Researcher: The target is a LytTR family DNA-binding domain-containing protein from Bacillota, possibly just one domain: MINFDDIVMFEKNSRAVNLYTKDHDIIKFYENFDDLDSRIPPNFFKTYKSYIVNLKLIHKVIPTSKSSLEIKFINFQESATLSK

The starting antibody Fv is: VH: EVQLVESGGGLVQPGGSLRLSCAASGFTINTGLMHWVRQAPGKGLEWVSAITPKFGTTYYADSVKGRFTISRDNSKNTLYLQMNSLRAEDTAVYYCARPDPSDPYRGWLFAVWGQGTLVTVSS VL: DIQMTQSPSSLSASVGDRVTITCQASQDIWDYLNWYQQKPGKAPKLLIYDATKLQTGVPSRFSGSGSGTDFTFTISSLQPEDIATYYCQQDFRTDVTFGQGTKVEIK

The predicted pose of the binder on its target:
Amino acid sequence: MINFDDIVMFEKNSRAVNLYTKDHDIIKFYENFDDLDSRIPPNFFKTYKSYIVNLKLIHKVIPTSKSSLEIKFINFQESATLSK
Amino acid sequence: EVQLVESGGGLVQPGGSLRLSCAASGFTINTGLMHWVRQAPGKGLEWVSAITPKFGTTYYADSVKGRFTISRDNSKNTLYLQMNSLRAEDTAVYYCARPDPSDPYRGWLFAVWGQGTLVTVSS
Amino acid sequence: DIQMTQSPSSLSASVGDRVTITCQASQDIWDYLNWYQQKPGKAPKLLIYDATKLQTGVPSRFSGSGSGTDFTFTISSLQPEDIATYYCQQDFRTDVTFGQGTKVEIK
Repeated sequence: MINFDDIVMFEKNSRAVNLYTKDHDIIKFYENFDDLDSRIPPNFFKTYKSYIVNLKLIHKVIPTSKSSLEIKFINFQESATLSK
Repeated sequence: EVQLVESGGGLVQPGGSLRLSCAASGFTINTGLMHWVRQAPGKGLEWVSAITPKFGTTYYADSVKGRFTISRDNSKNTLYLQMNSLRAEDTAVYYCARPDPSDPYRGWLFAVWGQGTLVTVSS
Repeated sequence: DIQMTQSPSSLSASVGDRVTITCQASQDIWDYLNWYQQKPGKAPKLLIYDATKLQTGVPSRFSGSGSGTDFTFTISSLQPEDIATYYCQQDFRTDVTFGQGTKVEIK
């Protein structure tokens, strides 16, 4: 139903995964993050534990502290975080 | 020609309810985010609510969450705002707005606006 | 939430004057800053997006600059039809906010 090119990121939230689209939809489903990562195209990158991000849609990577980064996407308000 | 026309405003007592409509022409409302933005008389602009084009994910300002419901009817090309438990501070001109139909992914960039409909909440 | 503070609240200027309005964000919003014009009795109109980019059909006397927390909106030569209230708006987060507005009048 959803084209991979329209997916901005997946966010892991406890047992749920939130799928974010370019149209600003948030679609919740239940799946293991490692299993999901194995079935998606290679232009998606899994952060440490919490996000799978579409590399083609990254706009900026912003330092937020000495040990964390914020990933901002093209034409999009939600972001992913990458902690060390 | 891209156009939005709001209707349904009026005078209502505190605790009352009102439903606003926003009729769209020149584009279909399921092609981008649709928004309500309000302006109290003599005051600034306040974003109220949004609904997404395909799956209908809804967003609300904290000030209206739980009281207002945004919806749409694609067959009528019309956006709605159901306002319940109205308070005096909800008195405002209510605008519908959206991103440019030619660049709809910048969802909170208000390129197209209606002319507004006045809601007055007063005893 | 991200608070947007405009200065000044109002101003009066002569036709032909250069007018400058500032907008300050309570946190870094990079270039996620838009400017709107609202003429009396009318809906707002988008003028500038992404801090500096002119919306189609907007006269070139309008411009925007800045990034991060400090932004400037400029009218290079004020015209009678520019009497309006001007608003900045951040869209860095989904809980978008507007500045309180700057009313521009002709002397």

Where is the site?

Modeller: It spans strand residues including His24 to Ile27, His59, Lys60, Ile62, Glu70 and Lys72, and loop residues including Ile2, Lys22, Asp23, Asn75, Gln77 and Glu78. Target residues are unprefixed, while H: and L: mark the antibody's heavy and light chains, each numbered sequentially. All structures and outcomes here are computed predictions, not measurements. Each round is compared with the template, the best design so far.

Researcher: What does H:Thr52Gly do in CDR-H2?

Modeller: It ranks far higher and becomes the template. The starting design has no reliable placement on the target; now the antibody settles with H:Gly52 just grazing His24 and Asp25. Removing the side chain probably lets the loop approach that strand.

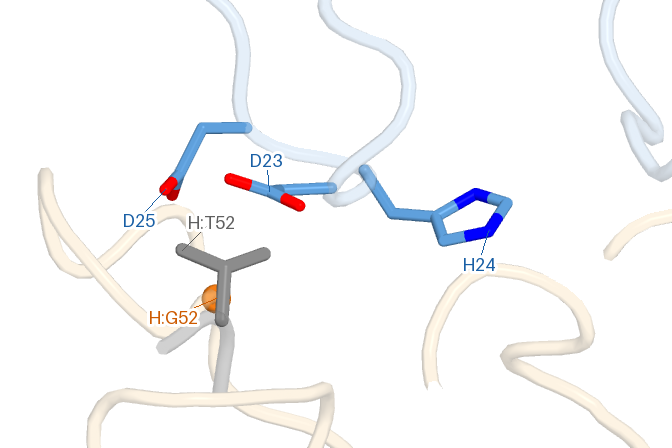
H:Thr52Gly near Asp23, His24 and Asp25, with the old side chain gray, the new orange and target residues blue. Dashes in these pictures mark polar contacts in a single prediction; some don't hold up in repeat predictions, and the text doesn't count them.

Researcher: And L:Thr94Arg, in CDR-L3?

Modeller: This ranks higher and is carried forward. Threonine rests against Gln77, whereas the long, positive arginine reaches Glu78. The resulting salt bridge plausibly explains the gain.

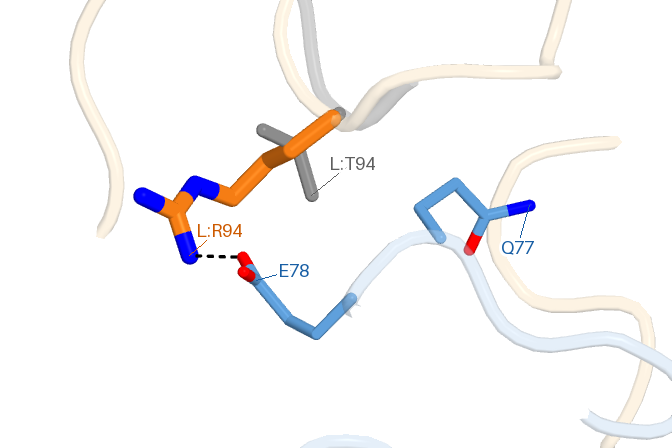
L:Thr94Arg with Gln77 and Glu78.

Researcher: What about L:Arg93Ile next door?

Modeller: The design ranks far lower. Arginine forms a salt bridge with Glu70, while isoleucine only brushes Gln77. That charge pair seems worth having even with the positive Lys72 close by.

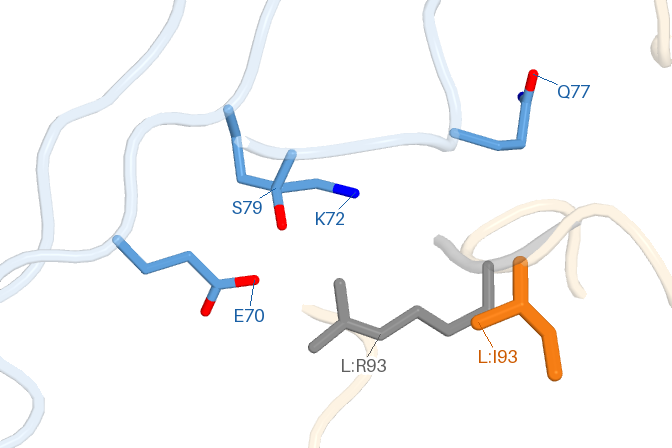
L:Arg93Ile with Glu70, Lys72, Gln77 and Ser79.

Researcher: How does H:Tyr59His fare in CDR-H2?

Modeller: Far lower. Tyrosine hydrogen-bonds to the His24 backbone. Histidine is probably too short to do so, and makes only glancing contact with His24 and Ile26.

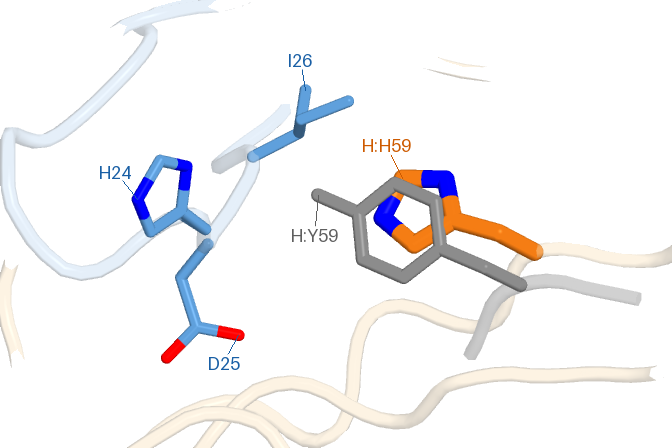
H:Tyr59His with His24, Asp25 and Ile26.

Researcher: What happens with H:Leu33Gly in CDR-H1?

Modeller: It ranks far lower. Leucine lies against His24, and with glycine the antibody has no dependable pose. That hydrophobic support may help seat the heavy chain.

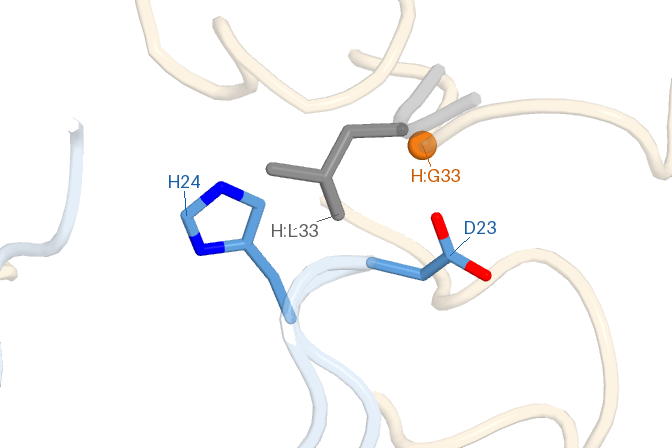
H:Leu33Gly with Asp23 and His24.

Researcher: Take H:Trp108Thr in CDR-H3 together with L:Arg94Asn.

Modeller: The pair ranks far lower. Threonine retains tryptophan's hydrogen bond and packing with Gln77. Asparagine touches Gln77 and Glu78 but replaces the Glu78 salt bridge with a hydrogen bond, while L:Asp31 gains a bridge to Lys60. Either the lost charge or the lost aromatic bulk could be responsible.

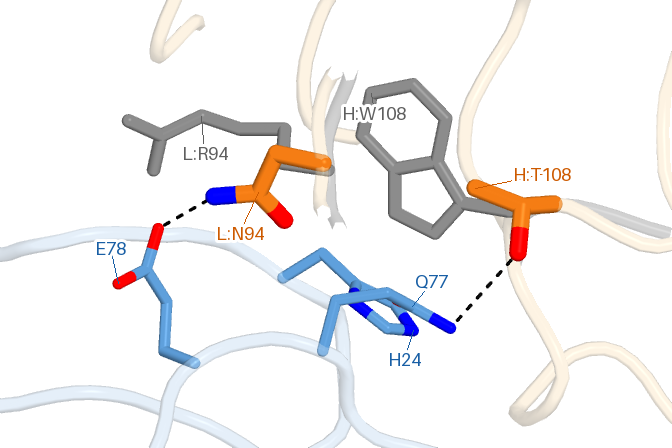
L:Arg94Asn and H:Trp108Thr with His24, Gln77 and Glu78.

Researcher: And H:Pro53Asn in CDR-H2?

Modeller: That ranks far lower. Asparagine keeps proline's packing against Asp23 and adds a hydrogen bond, but H:Tyr105 loses its packing there and H:Arg106 its bond to Asn75. Proline's rigidity may help hold the neighbouring loops in place.

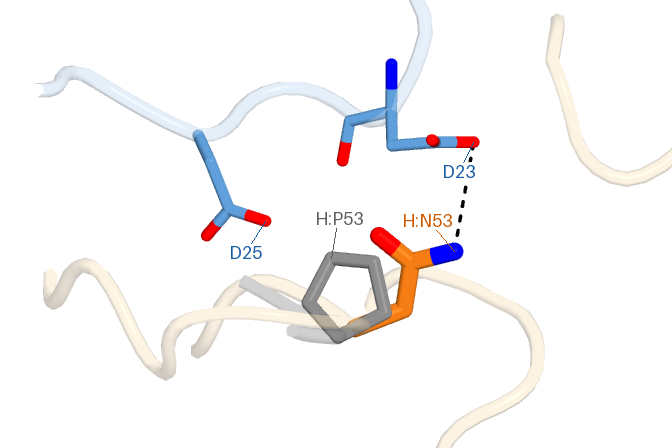
H:Pro53Asn with Asp23 and Asp25.

Researcher: What comes of H:Gly107Ser in CDR-H3?

Modeller: A far lower ranking. Serine, H:Tyr59 and H:Trp108 all gain contact with His24, yet the backbone hydrogen bonds to it from positions H:107 and H:105 disappear. Even a small side chain seems to disturb this close fit.

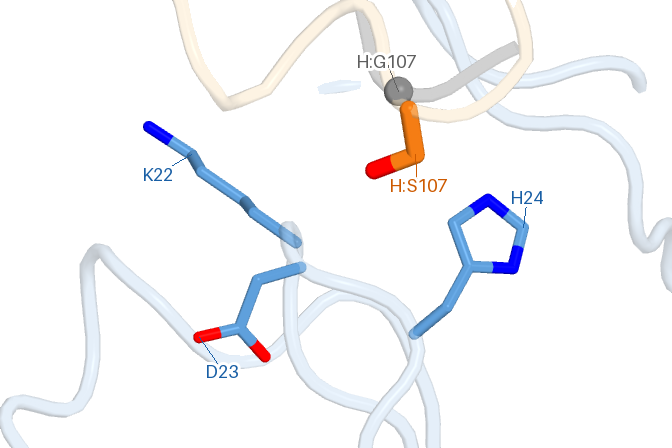
H:Gly107Ser with Lys22, Asp23 and His24.

Researcher: How about H:Phe55His in CDR-H2?

Modeller: It ranks lower. Histidine preserves the backbone bond to Asp25 and the packing against Asp25 and Ile27, but loses Ile2. The larger, less polar phenylalanine probably suits these isoleucines better.

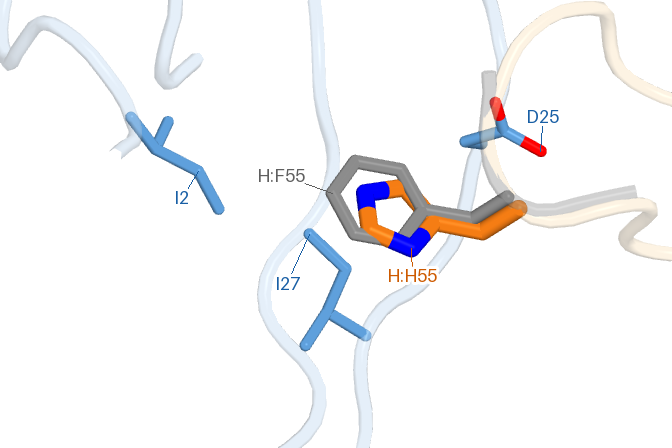
H:Phe55His with Ile2, Asp25 and Ile27.

Researcher: And H:Phe55Leu combined with H:Tyr105Ser in CDR-H3?

Modeller: Together they rank far lower. Leucine also misses Ile2. Serine keeps the backbone bond to His24 but lacks tyrosine's packing against Lys22 and Asp23, and the salt bridge from H:Lys54 to Asp23 goes too. Neither change can be singled out.

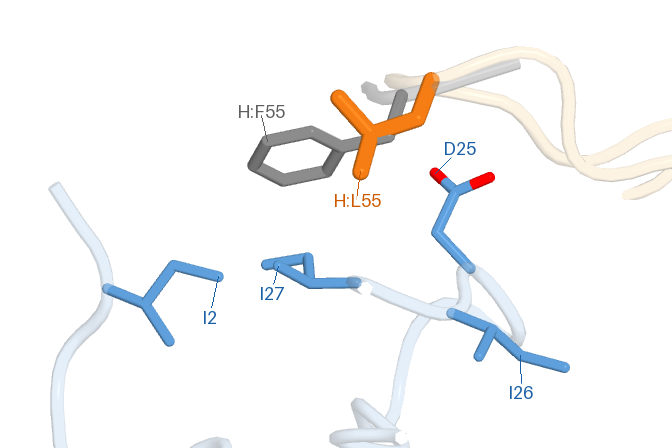
H:Phe55Leu with Ile2, Asp25, Ile26 and Ile27.

Researcher: What does L:Tyr32Leu do in CDR-L1?

Modeller: The result ranks lower. Tyrosine hydrogen-bonds to His59 and leans on Lys72; leucine, shorter and without a hydroxyl, makes no lasting contact. CDR-H3 also loses hydrogen bonds to Asn75 and Gln77, and new packing by H:Trp108 and L:Trp30 apparently cannot compensate.

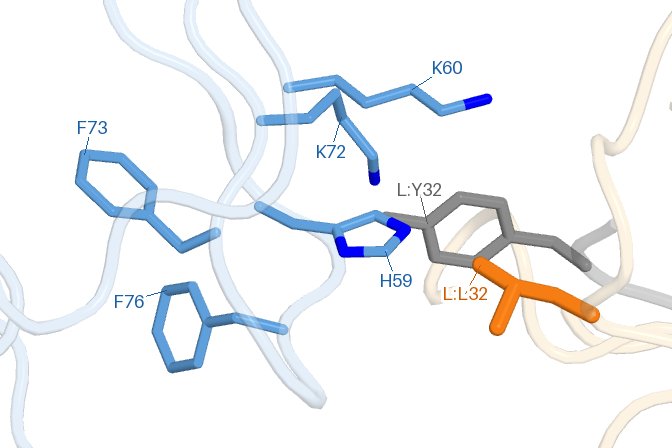
L:Tyr32Leu with His59, Lys60, Lys72, Phe73 and Phe76.

Researcher: Consider H:Tyr59Asn with L:Phe92Met in CDR-L3.

Modeller: This combination ranks lower. Asparagine loses tyrosine's bond to the His24 backbone. Methionine only skims Lys72 and Gln77, whereas phenylalanine covers Ile62 and Lys72 and bonds to Lys72 through its backbone. L:Tyr32 and L:Arg94 find new backbone partners, but the Glu70 bridge and H:Gly107's bond to His24 vanish. The shifts are too widespread to pin on one change.

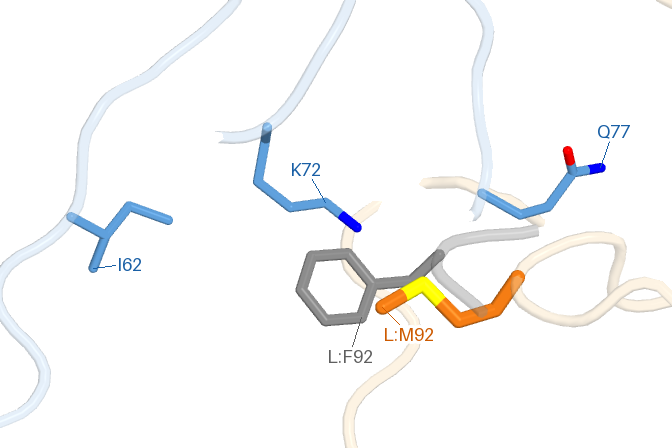
L:Phe92Met with Ile62, Lys72 and Gln77.

Researcher: What about H:Gly107His plus L:Asp91Arg in CDR-L3?

Modeller: Lower than the template. Histidine bonds to the Lys22 backbone and contacts Asp23 and His24, but, as with serine, positions H:105 and H:107 lose their backbone bonds to His24. Arginine retains aspartate's backbone bond to Gln77 and bonds to Asn75, which H:Arg106 releases. Either rearrangement might account for the drop.

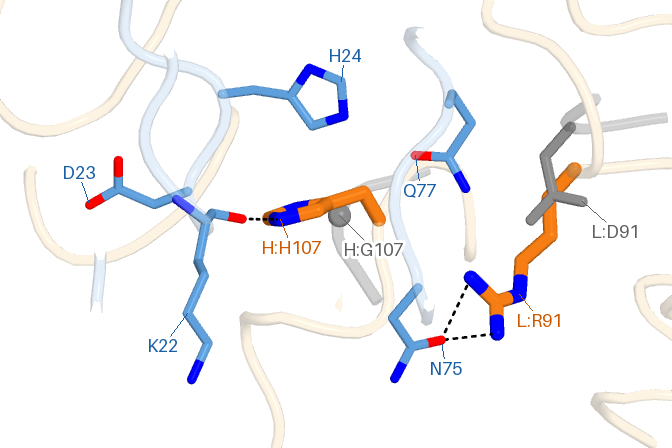
H:Gly107His and L:Asp91Arg with Lys22, Asp23, His24, Asn75 and Gln77.

Researcher: And H:Gly52Thr alongside H:Phe55Leu?

Modeller: They rank far lower. Leucine again misses Ile2. The restored threonine presses against His24 and Asp25 and bonds to Asp25, but H:Lys54, H:Gly56 and H:Thr57 lose their backbone bonds to that aspartate. Those survive in the earlier round with H:Leu55, suggesting that threonine obstructs them, though both changes may affect the ranking.

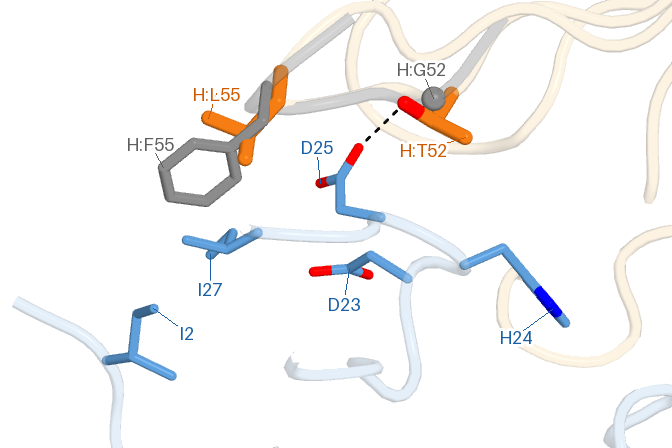
H:Phe55Leu and H:Gly52Thr with Ile2, Asp23, His24, Asp25 and Ile27.

Researcher: How does H:Arg106Gly fare in CDR-H3?

Modeller: It ranks far lower. Arginine lies along Asn75 and hydrogen-bonds to it, while glycine holds nothing. The bonds from H:Gly107 to His24 and H:Trp108 to Gln77 also go, so the loop may become too flexible.

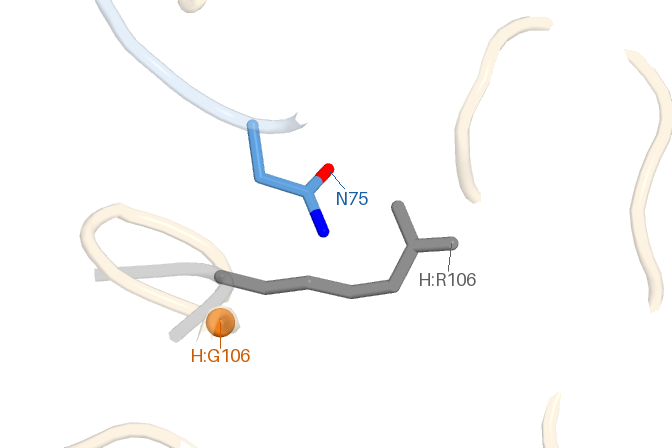
H:Arg106Gly with Asn75.

Researcher: What about L:Trp30Tyr in CDR-L1 with L:Gln55His in CDR-L2?

Modeller: The pair ranks higher, and both enter the template. Tyrosine sits against Lys60 and Ile62 as tryptophan does, neither residue at L:55 steadily touches the target, and H:Arg106 loses its packing on Asn75. These contacts explain neither the gain nor which change supplies it.

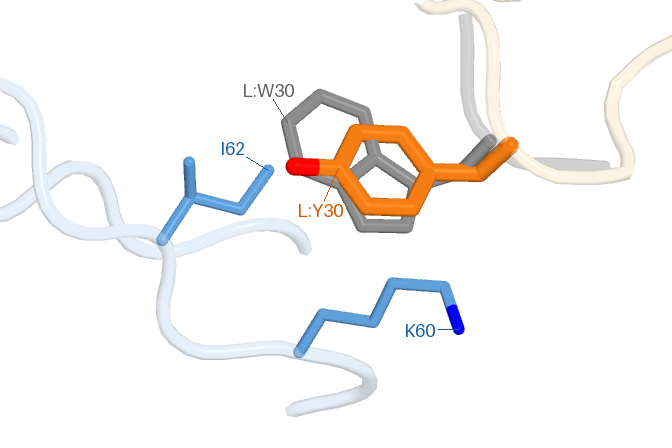
L:Trp30Tyr with Lys60 and Ile62.

Researcher: And L:Phe92Asp?

Modeller: That ranks lower. Aspartate forms a salt bridge with Lys72 but gives up phenylalanine's backbone bond and its packing on Ile62 and Lys72. Although L:Tyr30 and L:Arg94 gain contacts, aromatic coverage seems more valuable here than the charge pair.

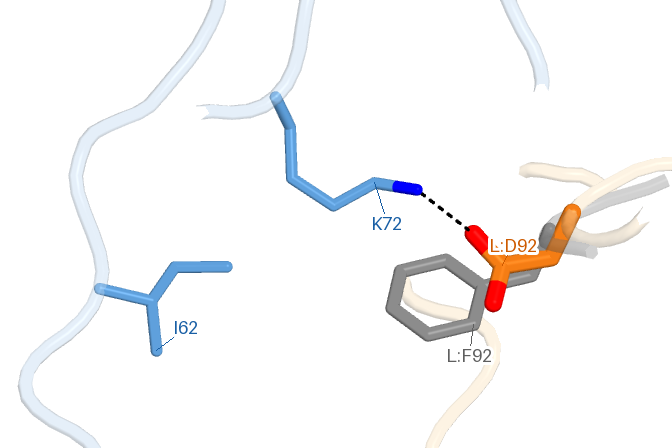
L:Phe92Asp with Ile62 and Lys72.

Researcher: Which design is best overall?

Modeller: The one carrying H:Thr52Gly, L:Thr94Arg, L:Trp30Tyr and L:Gln55His. It ranks far higher than the start, with moderate confidence in its predicted interface. Its sequence is: VH: EVQLVESGGGLVQPGGSLRLSCAASGFTINTGLMHWVRQAPGKGLEWVSAIGPKFGTTYYADSVKGRFTISRDNSKNTLYLQMNSLRAEDTAVYYCARPDPSDPYRGWLFAVWGQGTLVTVSS VL: DIQMTQSPSSLSASVGDRVTITCQASQDIYDYLNWYQQKPGKAPKLLIYDATKLHTGVPSRFSGSGSGTDFTFTISSLQPEDIATYYCQQDFRRDVTFGQGTKVEIK

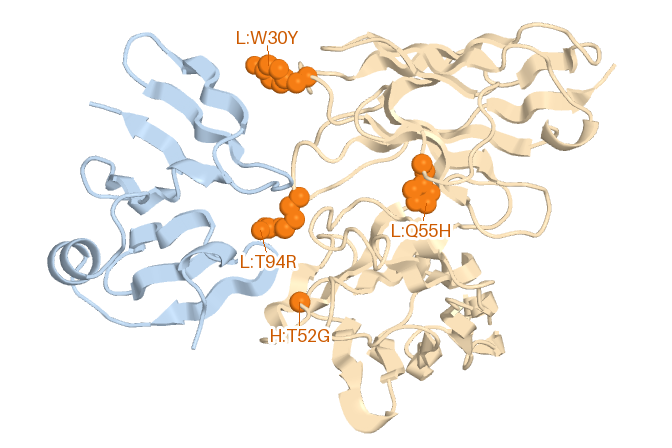
The final complex, with the target pale blue, the antibody pale orange and side chains that differ from the start as orange spheres.

Researcher: What does this target want from a binder?

Modeller: The predictions favor heavy-chain loops that lie close enough to His24 and Asp25 for backbone hydrogen bonds, with glycine at H:52 and H:107 and proline at H:53. Around them, they favor H:Leu33 against His24, H:Tyr59 reaching its backbone, H:Phe55 covering Ile2 and Ile27, and H:Arg106 holding Asn75. H:Tyr105 and H:Trp108 add aromatic packing, though neither is changed alone.

On the light chain, they favor arginines at L:93 and L:94 for Glu70 and Glu78, and aromatic rings at L:30, L:32 and L:92 over His59, Lys60, Ile62 and Lys72. They argue against crowding the glycine positions, shortening side chains that reach the target, and trading backbone bonds or aromatic packing for an isolated polar contact.